# Reading an antibody interface with a cyclophilin-like protein

The target, a cyclophilin-like domain-containing protein from Bacillaceae: MQDTRIKLEFNGHTVIVKMYDHPTSRDFIERLPLSLPFKDYANNEKISVLEEPLTVKDAPAGSKPSAGDLAYFSPWGNLALFYGDYDFSPGLILLGKMEEGGEHIKNMQDETIVRLEKMN

The starting antibody Fv: VH: QVQLVQSGAEVKKPGSSVKVSCKASGGSSSKSDFSWVRQAPGQGLEYLGWILVNVDLSKYNEKFKGRVTITADKSTSTAYMELSSLRSEDTAVYYCARSQFDSYDFTALAYWGQGTMVTVSS VL: DVVMTQSPLSLPVTLGQPASISCRSSQSVESTDGYIALYWFQQRPGQSPRRLIYKASNRASGVPDRFSGSGSGTDFTLKISRVEAEDVGVYYCMQSYYPRWTFGQGTKLEIK

Predicted structure:
């Protein structure tokens, strides 16, 4: 299994995410680098809608997110950067977990452009 | 429990634009969407696009890209669909719809507006 | 986009008899552990669509128990155990598993 990390950069901050290895996360990694605007959603997560949906091959029914999760919500086709916990969400696929810098997500201003790129 | 009330019927000339409103009342949700669906006379349902009201993010069916704009006004709980460069084949009933959210569950298109007839003729 | 194919497109039925409508998706709309983003809508003549079934088999509020949904993966069925005059209309399946949500072509149910 390849041990893959990505970094998120915005406003001088760097966030390191350890990626899970499954079809959805691999599809996402293959699209990097990306620059995407994020907006706060429900005072719990920052979201950005992808132009093209990710594969949901072999995905679970849903997931219960925690602060520090990077996730994808298949019904809307959006990435989510969680800075709080949320209830079990059908269609939510966890892509990875933030190892460093996750404390900077909560205070990200709406429309902040986040650059996402593979680190290896 | 959620009610969606749309603006009234419109008659438009080719080449013009139309803006249909959809006002939501009732229910409560920290997450909300509006979807727009149309139906030409005698035809099936055709999805136009949606908007996530809380974050003002929208996405459109590729068929209508460039001609459709979907917006929302949080303060009035109202969504709008604007279709430009109208053609006779855009004659249809335009519906708004809203999904249902509960603590653990999202289910699509639970509530529908009454529909707005848009007629495009010379 | 996920293509939703309904069969039959026209369904004449005798009052009191059962009716069955098939919906087939071009890709699975079901997760590996049972989340199914498949819906059925009813549109009576002159009315807005209304949701009948969500998650393939759950009846929406106020929908009579003569309506039932079933299926998994790519193959789904709506059944009406005993057709009543008020059931005349067009029935649509829809998927929301992928973000460009798509409807089937519709099945027109008529009384013979």
């Amino acid at each position: 299994m390849q041990d893959t990390r990505i970094k998120l950069e915005f406003n001088g901050h760097t966030v390191i995410v350890k990626m899970y290895d499954h079809p959805t996360s691999r599809d996402f990694i293959e699209r990097l680098p990306l620059s995407l605007p994020f907006k706060d959603y429900a005072n719990n997560e920052k979201i950005s809608v992808l132009e093209e949906p990710l594969t949901v091959k072999d995905a679970p029914a849903g997931s219960k997110p925690s602060a520090g999760d990077l996730a994808y919500f298949s019904p809307w086709g959006n990435l989510a950067l969680f800075y709080g916990d949320y209830d079990f969400s059908p269609g939510l696929i966890l892509l990875g977990k933030m190892e460093e810098g996750g404390e900077h997500i909560k205070n990200m201003q709406d429309e902040t452009i986040v650059r996402l790129e593979k680190m290896n | 429990q959620v009610q969606l009330v749309q603006s009234g019927a419109e008659v438009k000339k080719p080449g013009s634009s139309v803006k249909v409103s959809c006002k939501a009342s009732g229910g409560s949700s920290s997450k909300s969407d509006f979807s727009w669906v149309r139906q030409a006379p005698g035809q099936g349902l055709e999805y136009l696009g949606w908007i996530l009201v809380n974050v003002d993010l929208s996405k459109y069916n590729e068929k209508f890209k460039g001609r459709v704009t979907i917006t929302a006004d949080k303060s009035t709980s109202t969504a709008y669909m604007e279709l430009s460069s109208l053609r006779s084949e855009d004659t249809a009933v335009y519906y708004c719809a809203r999904s249902q959210f509960d603590s653990y569950d999202f289910t699509a298109l639970a509530y529908w507006g009454q529909g707005t007839m848009v007629t495009v003729s010379s | 986009d996920v293509v939703m194919t309904q069969s039959p497109l026209s369904l004449p039925v005798t009052l009191g008899q059962p009716a069955s409508i098939s919906c087939r998706s071009s890709q699975s709309v079901e997760s590996t552990d049972g989340y199914i983003a498949l819906y059925w809508f009813q549109q009576r003549p002159g009315q807005s669509p209304r949701r009948l079934i969500y998650k393939a088999s759950n009846r929406a509020s106020g929908v009579p128990d003569r309506f039932s949904g079933s299926g998994s993966g790519t193959d789904f069925t709506l059944k009406i155990s005993r057709v009543e005059a008020e059931d005349v209309g067009v029935y649509y399946c829809m998927q929301s598993y992928y973000p460009r949500w798509t409807f089937g072509q519709g099945t027109k149910l008529e009384i013979k």

The site centres on target Phe73, Pro75 and Trp76, a largely nonpolar patch met by aromatic side chains from the antibody. The heavy chain also covers target Lys39 to Ala42 and reaches Tyr86 and Asp87, while the light chain follows the target loop from Glu52 to Ala61 and touches Pro90 and Gly91.

All structures and binding effects here are computed, not measured. Numbering runs sequentially along each chain rather than by an antibody scheme. Each variant adds one mutation to the current lead, the best design so far.

## The heavy-chain loops around target Tyr41 and Asp87

The heavy-chain S30R variant, built from the starting design, is predicted to bind about as well. Heavy-chain Ser30 has no steady partner, whereas arginine reaches target Ala42 and hydrogen-bonds to its backbone. Meanwhile, heavy-chain Ser103 replaces heavy-chain Tyr104 against target Asp87. Ordering a long, flexible side chain may cost what the new bond earns, and the mutation is not kept.

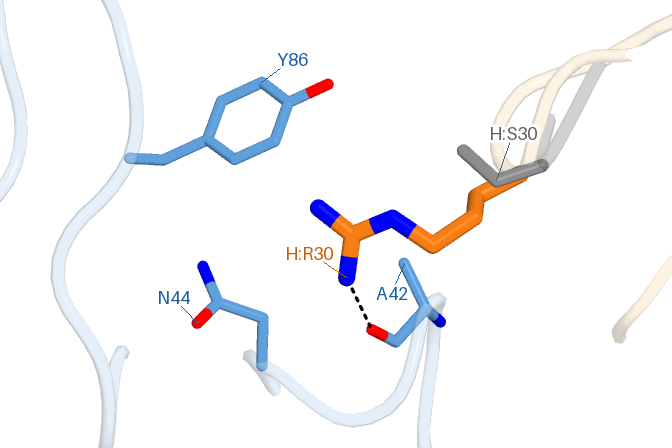
Heavy-chain S30R, with the old side chain in gray, the new one in orange, and target Ala42, Asn44 and Tyr86 in blue. Dashes in these pictures mark polar contacts in a single prediction; the discussion ignores those that don't recur across predictions.

If the binder acquires heavy-chain V55I, the complex is expected to be about as stable as before. Isoleucine preserves the backbone hydrogen bond to target Lys39 and the packing against Lys39 and Tyr41, and also reaches target Ile47. However, heavy-chain Leu57 loses touch with target Lys39, suggesting that packing is merely redistributed. Valine stays.

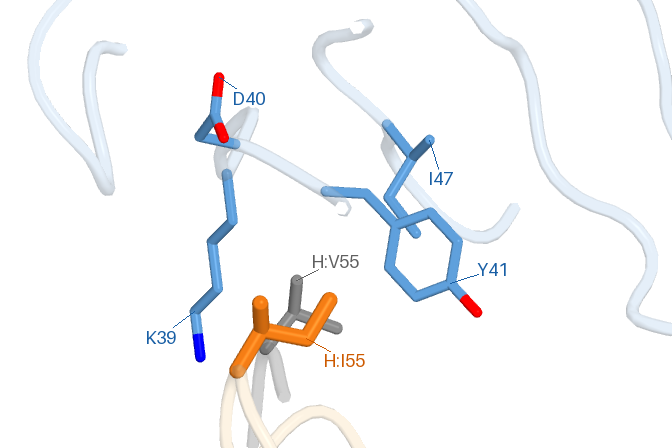
Heavy-chain V55I beside target Lys39, Asp40, Tyr41 and Ile47.

There is reason to expect that heavy-chain Y104D makes binding neither stronger nor weaker. Tyrosine rests against target Asp87, while the shorter aspartate only grazes target Phe88 and Pro90. The ring's contact therefore seems to contribute little, and the current lead is unchanged.

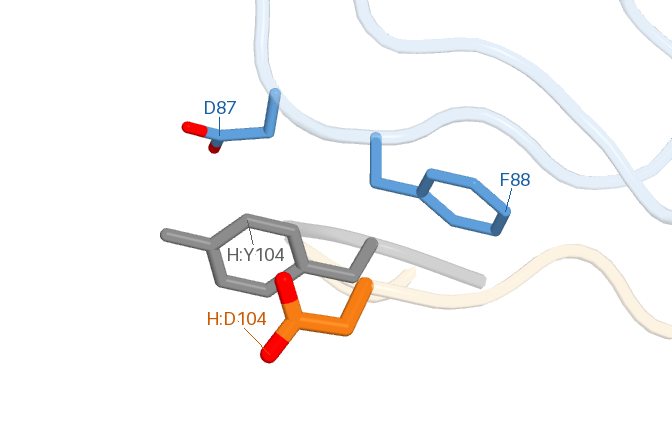
Heavy-chain Y104D near target Asp87 and Phe88.

## The edge from target Asp87 to Gly91

The short prediction for light-chain Y35A: likely worse binding. This CDR-L1 tyrosine lies against target Ala61, Pro90 and Gly91, bridging separate loops. The alanine variant cannot be placed with confidence, so its contacts are unknown, but a methyl group is probably too small to span that surface. Tyrosine is retained.

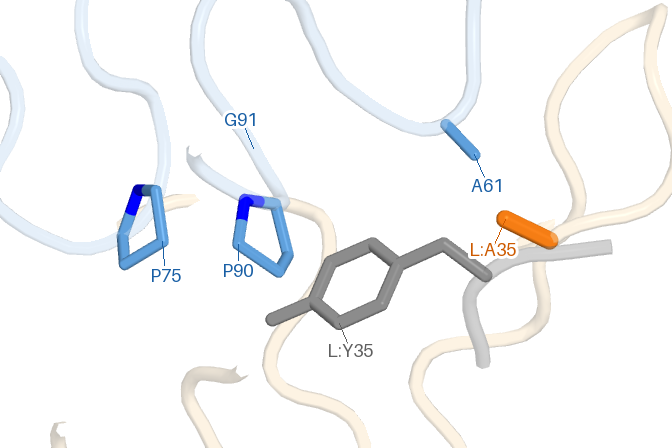
Light-chain Y35A with target Ala61, Pro75, Pro90 and Gly91.

Heavy-chain Y104H, modelled against the target, shows essentially no change in affinity. Histidine trades the tyrosine's packing against target Asp87 for glancing contact with Asp87, Phe88 and Pro90. Since tyrosine, aspartate and histidine fare alike, this position appears tolerant of quite different chemistry. The mutation is set aside.

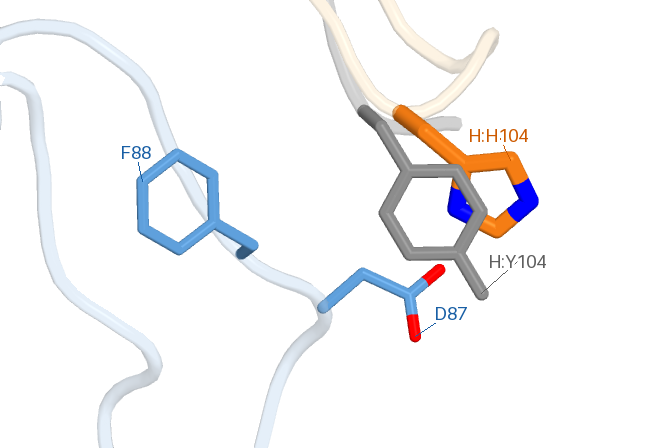
Heavy-chain Y104H near target Asp87 and Phe88.

## Target Val49 to Ala59 and the neighbouring Pro75

Built from the current lead, the heavy-chain K59R variant is predicted to be neither the stronger nor the weaker binder. Like lysine, arginine hydrogen-bonds to the backbone of target Leu50 and Glu51, so either positively charged donor seems to serve. Heavy-chain Tyr104 also gains packing and a hydrogen bond with target Tyr86, without evident benefit. Lysine stays.

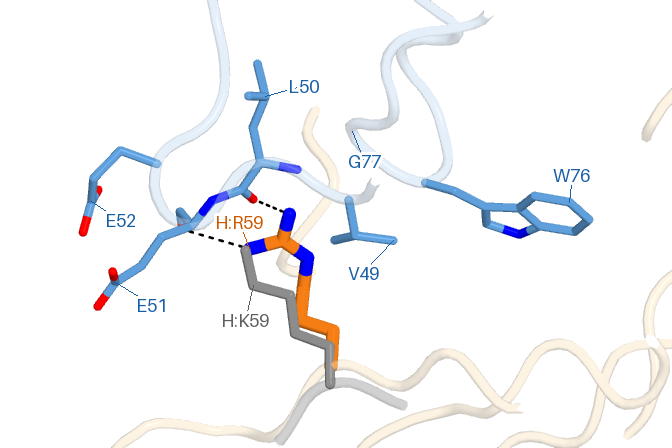
Heavy-chain K59R among target Val49, Leu50, Glu51, Glu52 and Trp76.

With light-chain S96F, the complex is expected to be less stable. The small CDR-L3 serine only brushes target Pro75, and no reliable arrangement emerges for the phenylalanine variant. A bulky ring may crowd this spot beside the central patch, though there are no contacts to confirm it. The mutation is dropped.

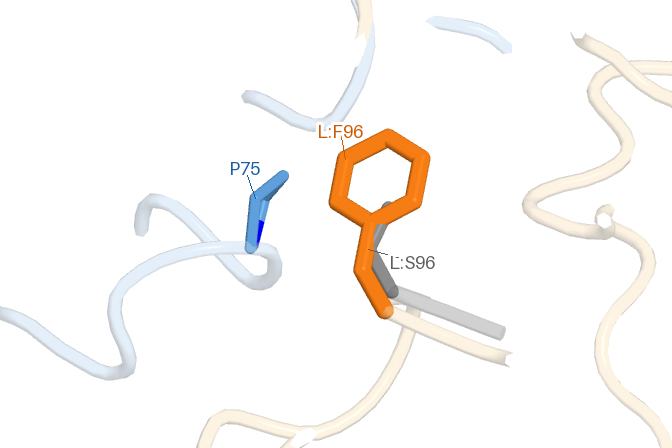
Light-chain S96F next to target Pro75.

There is reason to expect that light-chain Y97M makes binding stronger. Both side chains lie against target Val56, but with methionine the neighbouring light-chain Tyr98 also meets target Pro53 and Thr55, and heavy-chain Tyr104 meets target Tyr86. A flexible, nonpolar side chain may suit the valine while letting CDR-L3 settle more closely along the target loop. This variant becomes the current lead.

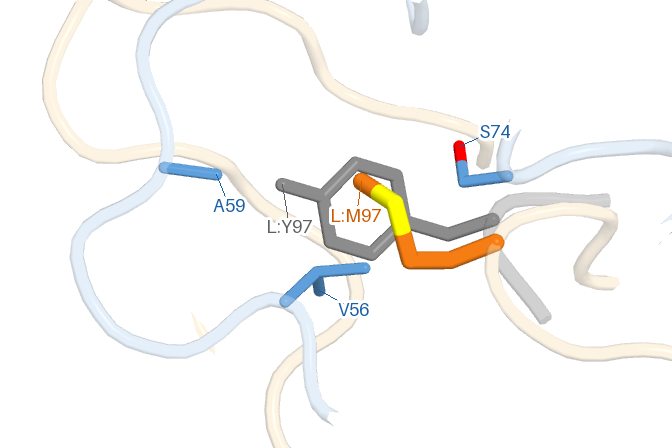
Light-chain Y97M with target Val56, Ala59 and Ser74.

For light-chain T32A, the prediction in brief: likely no change. Alanine loses the threonine hydroxyl's hydrogen bond to the backbone of target Ala59, but keeps the backbone-to-backbone bond with that residue and the contact with target Asp58. Main-chain placement seems to matter more here than the side chain. The current lead keeps threonine.

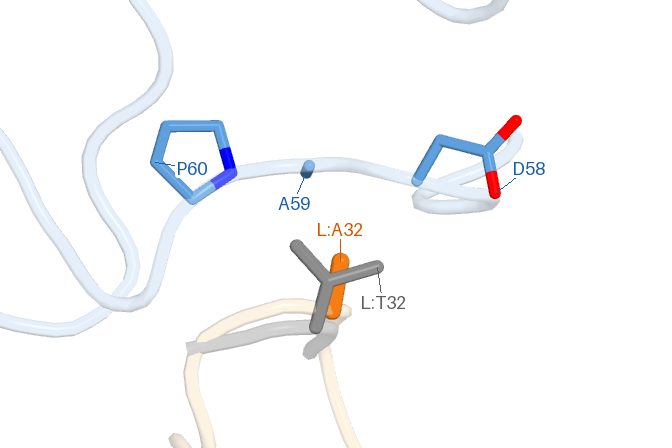
Light-chain T32A beside target Asp58, Ala59 and Pro60.

## The aromatic surfaces at target Tyr41 and Trp76

Heavy-chain K31R brings no appreciable change in computed affinity. In the current lead, the lysine lies against target Tyr41 and Tyr86 and hydrogen-bonds to the latter. Arginine keeps the packing but exchanges that bond for a salt bridge with target Glu45, while light-chain Tyr98 leaves target Thr55. The exchange looks roughly even and is not carried forward.

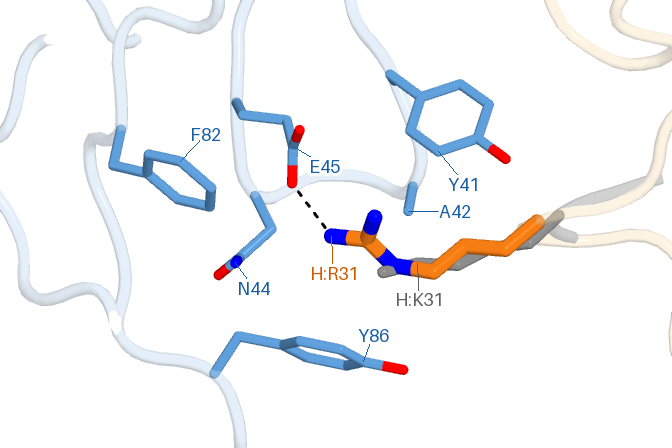
Heavy-chain K31R among target Tyr41, Ala42, Glu45 and Tyr86.

The heavy-chain F106V variant, made from the current lead, is predicted to be the weaker binder. This CDR-H3 phenylalanine covers target Phe73, Pro75 and Trp76, whereas valine scarcely reaches Trp76. Heavy-chain Trp50 also parts from target Val49, and light-chain Tyr98 from target Thr55. Being hydrophobic is apparently not enough without the ring's reach and broad face, so phenylalanine stays.

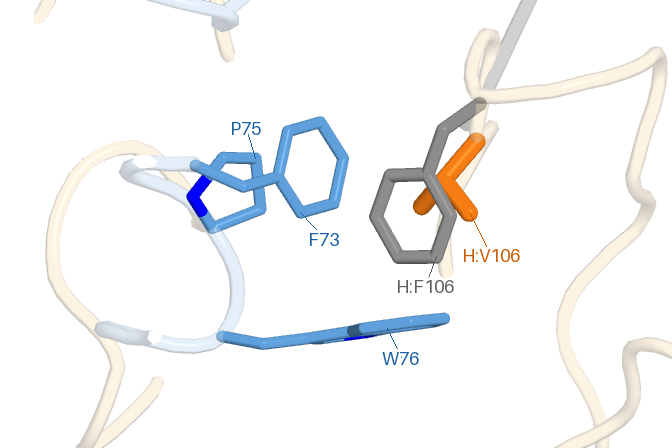
Heavy-chain F106V facing target Phe73, Pro75 and Trp76.

Assuming the binder acquires heavy-chain N54M, the modelled complex is more stable. The asparagine makes no lasting contact, but methionine lies against target Tyr41 and Ala42. Elsewhere, heavy-chain Asp33 gains a hydrogen bond to target Trp76, and heavy-chain Lys59 meets target Val49. In exchange, heavy-chain Lys31 loses its bond to target Tyr86, and target Lys39 loses its backbone bond with heavy-chain Asp56 and its contact with heavy-chain Leu57. Burying more nonpolar surface plausibly helps outweigh these losses. The mutation joins light-chain Y97M in the current lead.

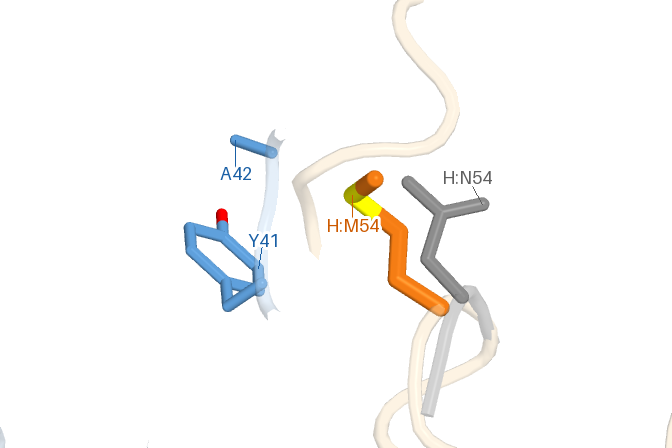
Heavy-chain N54M beside target Tyr41 and Ala42.

## The flanks at target Val49 and Pro90

There is reason to expect that heavy-chain K59Y makes binding much weaker. Tyrosine touches target Val49 just as lysine now does, so local packing does not explain the drop. Hydrogen bonds disappear elsewhere, between heavy-chain Lys31 and target Tyr41 and between heavy-chain Asp33 and target Trp76. Since arginine is tolerated in the starting design, a flexible, positive side chain may suit the region near target Glu51 better than a rigid ring. Lysine is retained.

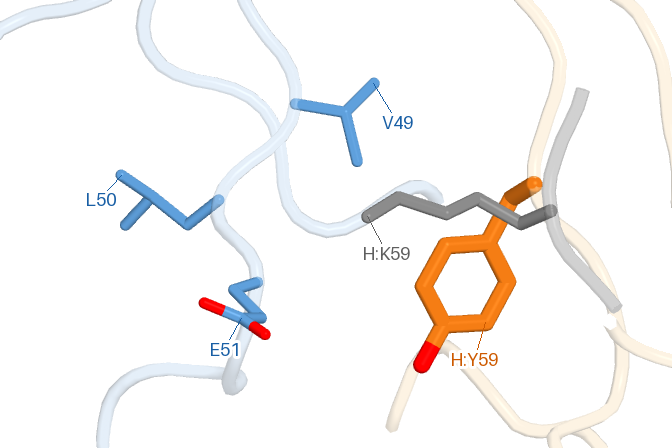
Heavy-chain K59Y with target Val49, Leu50 and Glu51.

The short prediction for light-chain Y35L: likely far worse binding. Leucine still contacts target Ala61 and Pro90 but misses Gly91. Heavy-chain Met54 also slips off target Ala42, and a new salt bridge from heavy-chain Lys59 to target Glu51 does not compensate. Together with the alanine variant, this suggests that the proline and glycine surface prefers a broad, flat ring, although the contacts do not explain why leucine brings the larger setback. Tyrosine stays.

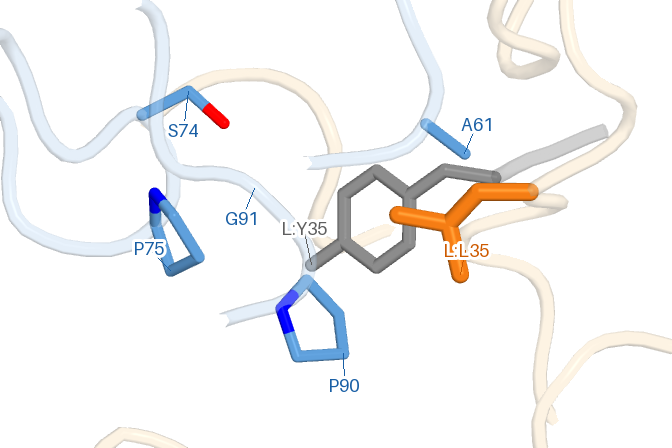
Light-chain Y35L with target Ala61, Pro75, Pro90 and Gly91.

## The interface as a whole

The best design carries light-chain Y97M and heavy-chain N54M. It is predicted to bind far better than the start, with moderate confidence in the modelled interface.

Its sequence: VH: QVQLVQSGAEVKKPGSSVKVSCKASGGSSSKSDFSWVRQAPGQGLEYLGWILVMVDLSKYNEKFKGRVTITADKSTSTAYMELSSLRSEDTAVYYCARSQFDSYDFTALAYWGQGTMVTVSS VL: DVVMTQSPLSLPVTLGQPASISCRSSQSVESTDGYIALYWFQQRPGQSPRRLIYKASNRASGVPDRFSGSGSGTDFTLKISRVEAEDVGVYYCMQSMYPRWTFGQGTKLEIK

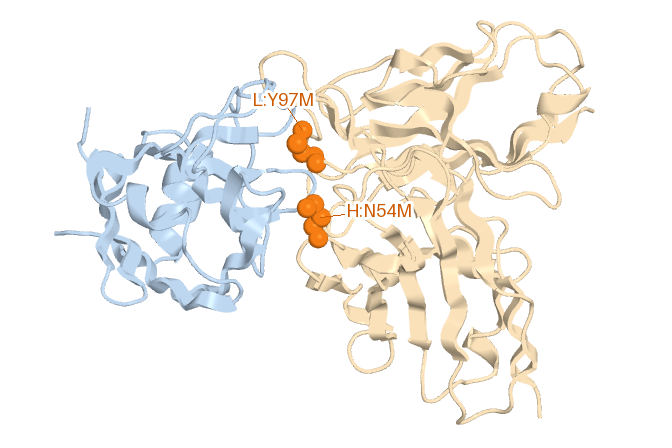
The whole final complex, with the target in pale blue, the binder in pale orange and the mutated side chains as orange spheres.

The predictions favor aromatic rings at heavy-chain position 106, over target Phe73, Pro75 and Trp76, and at light-chain position 35, across target Ala61, Pro90 and Gly91. They favor flexible, nonpolar methionine at heavy-chain 54, against target Tyr41 and Ala42, and at light-chain 97, against target Val56. Lysine or arginine suits heavy-chain 59. Heavy-chain Trp50 and Phe101 and light-chain Pro99 and Trp101 also line the central patch, though no variant tests them.

The mutations tried at heavy-chain 30, 31, 55 and 104 and light-chain 32 make little predicted difference, even when they add a hydrogen bond or salt bridge. The changes to avoid are replacing the ring at heavy-chain 106 or light-chain 35 with a smaller aliphatic group, and introducing a bulky ring at heavy-chain 59 or light-chain 96.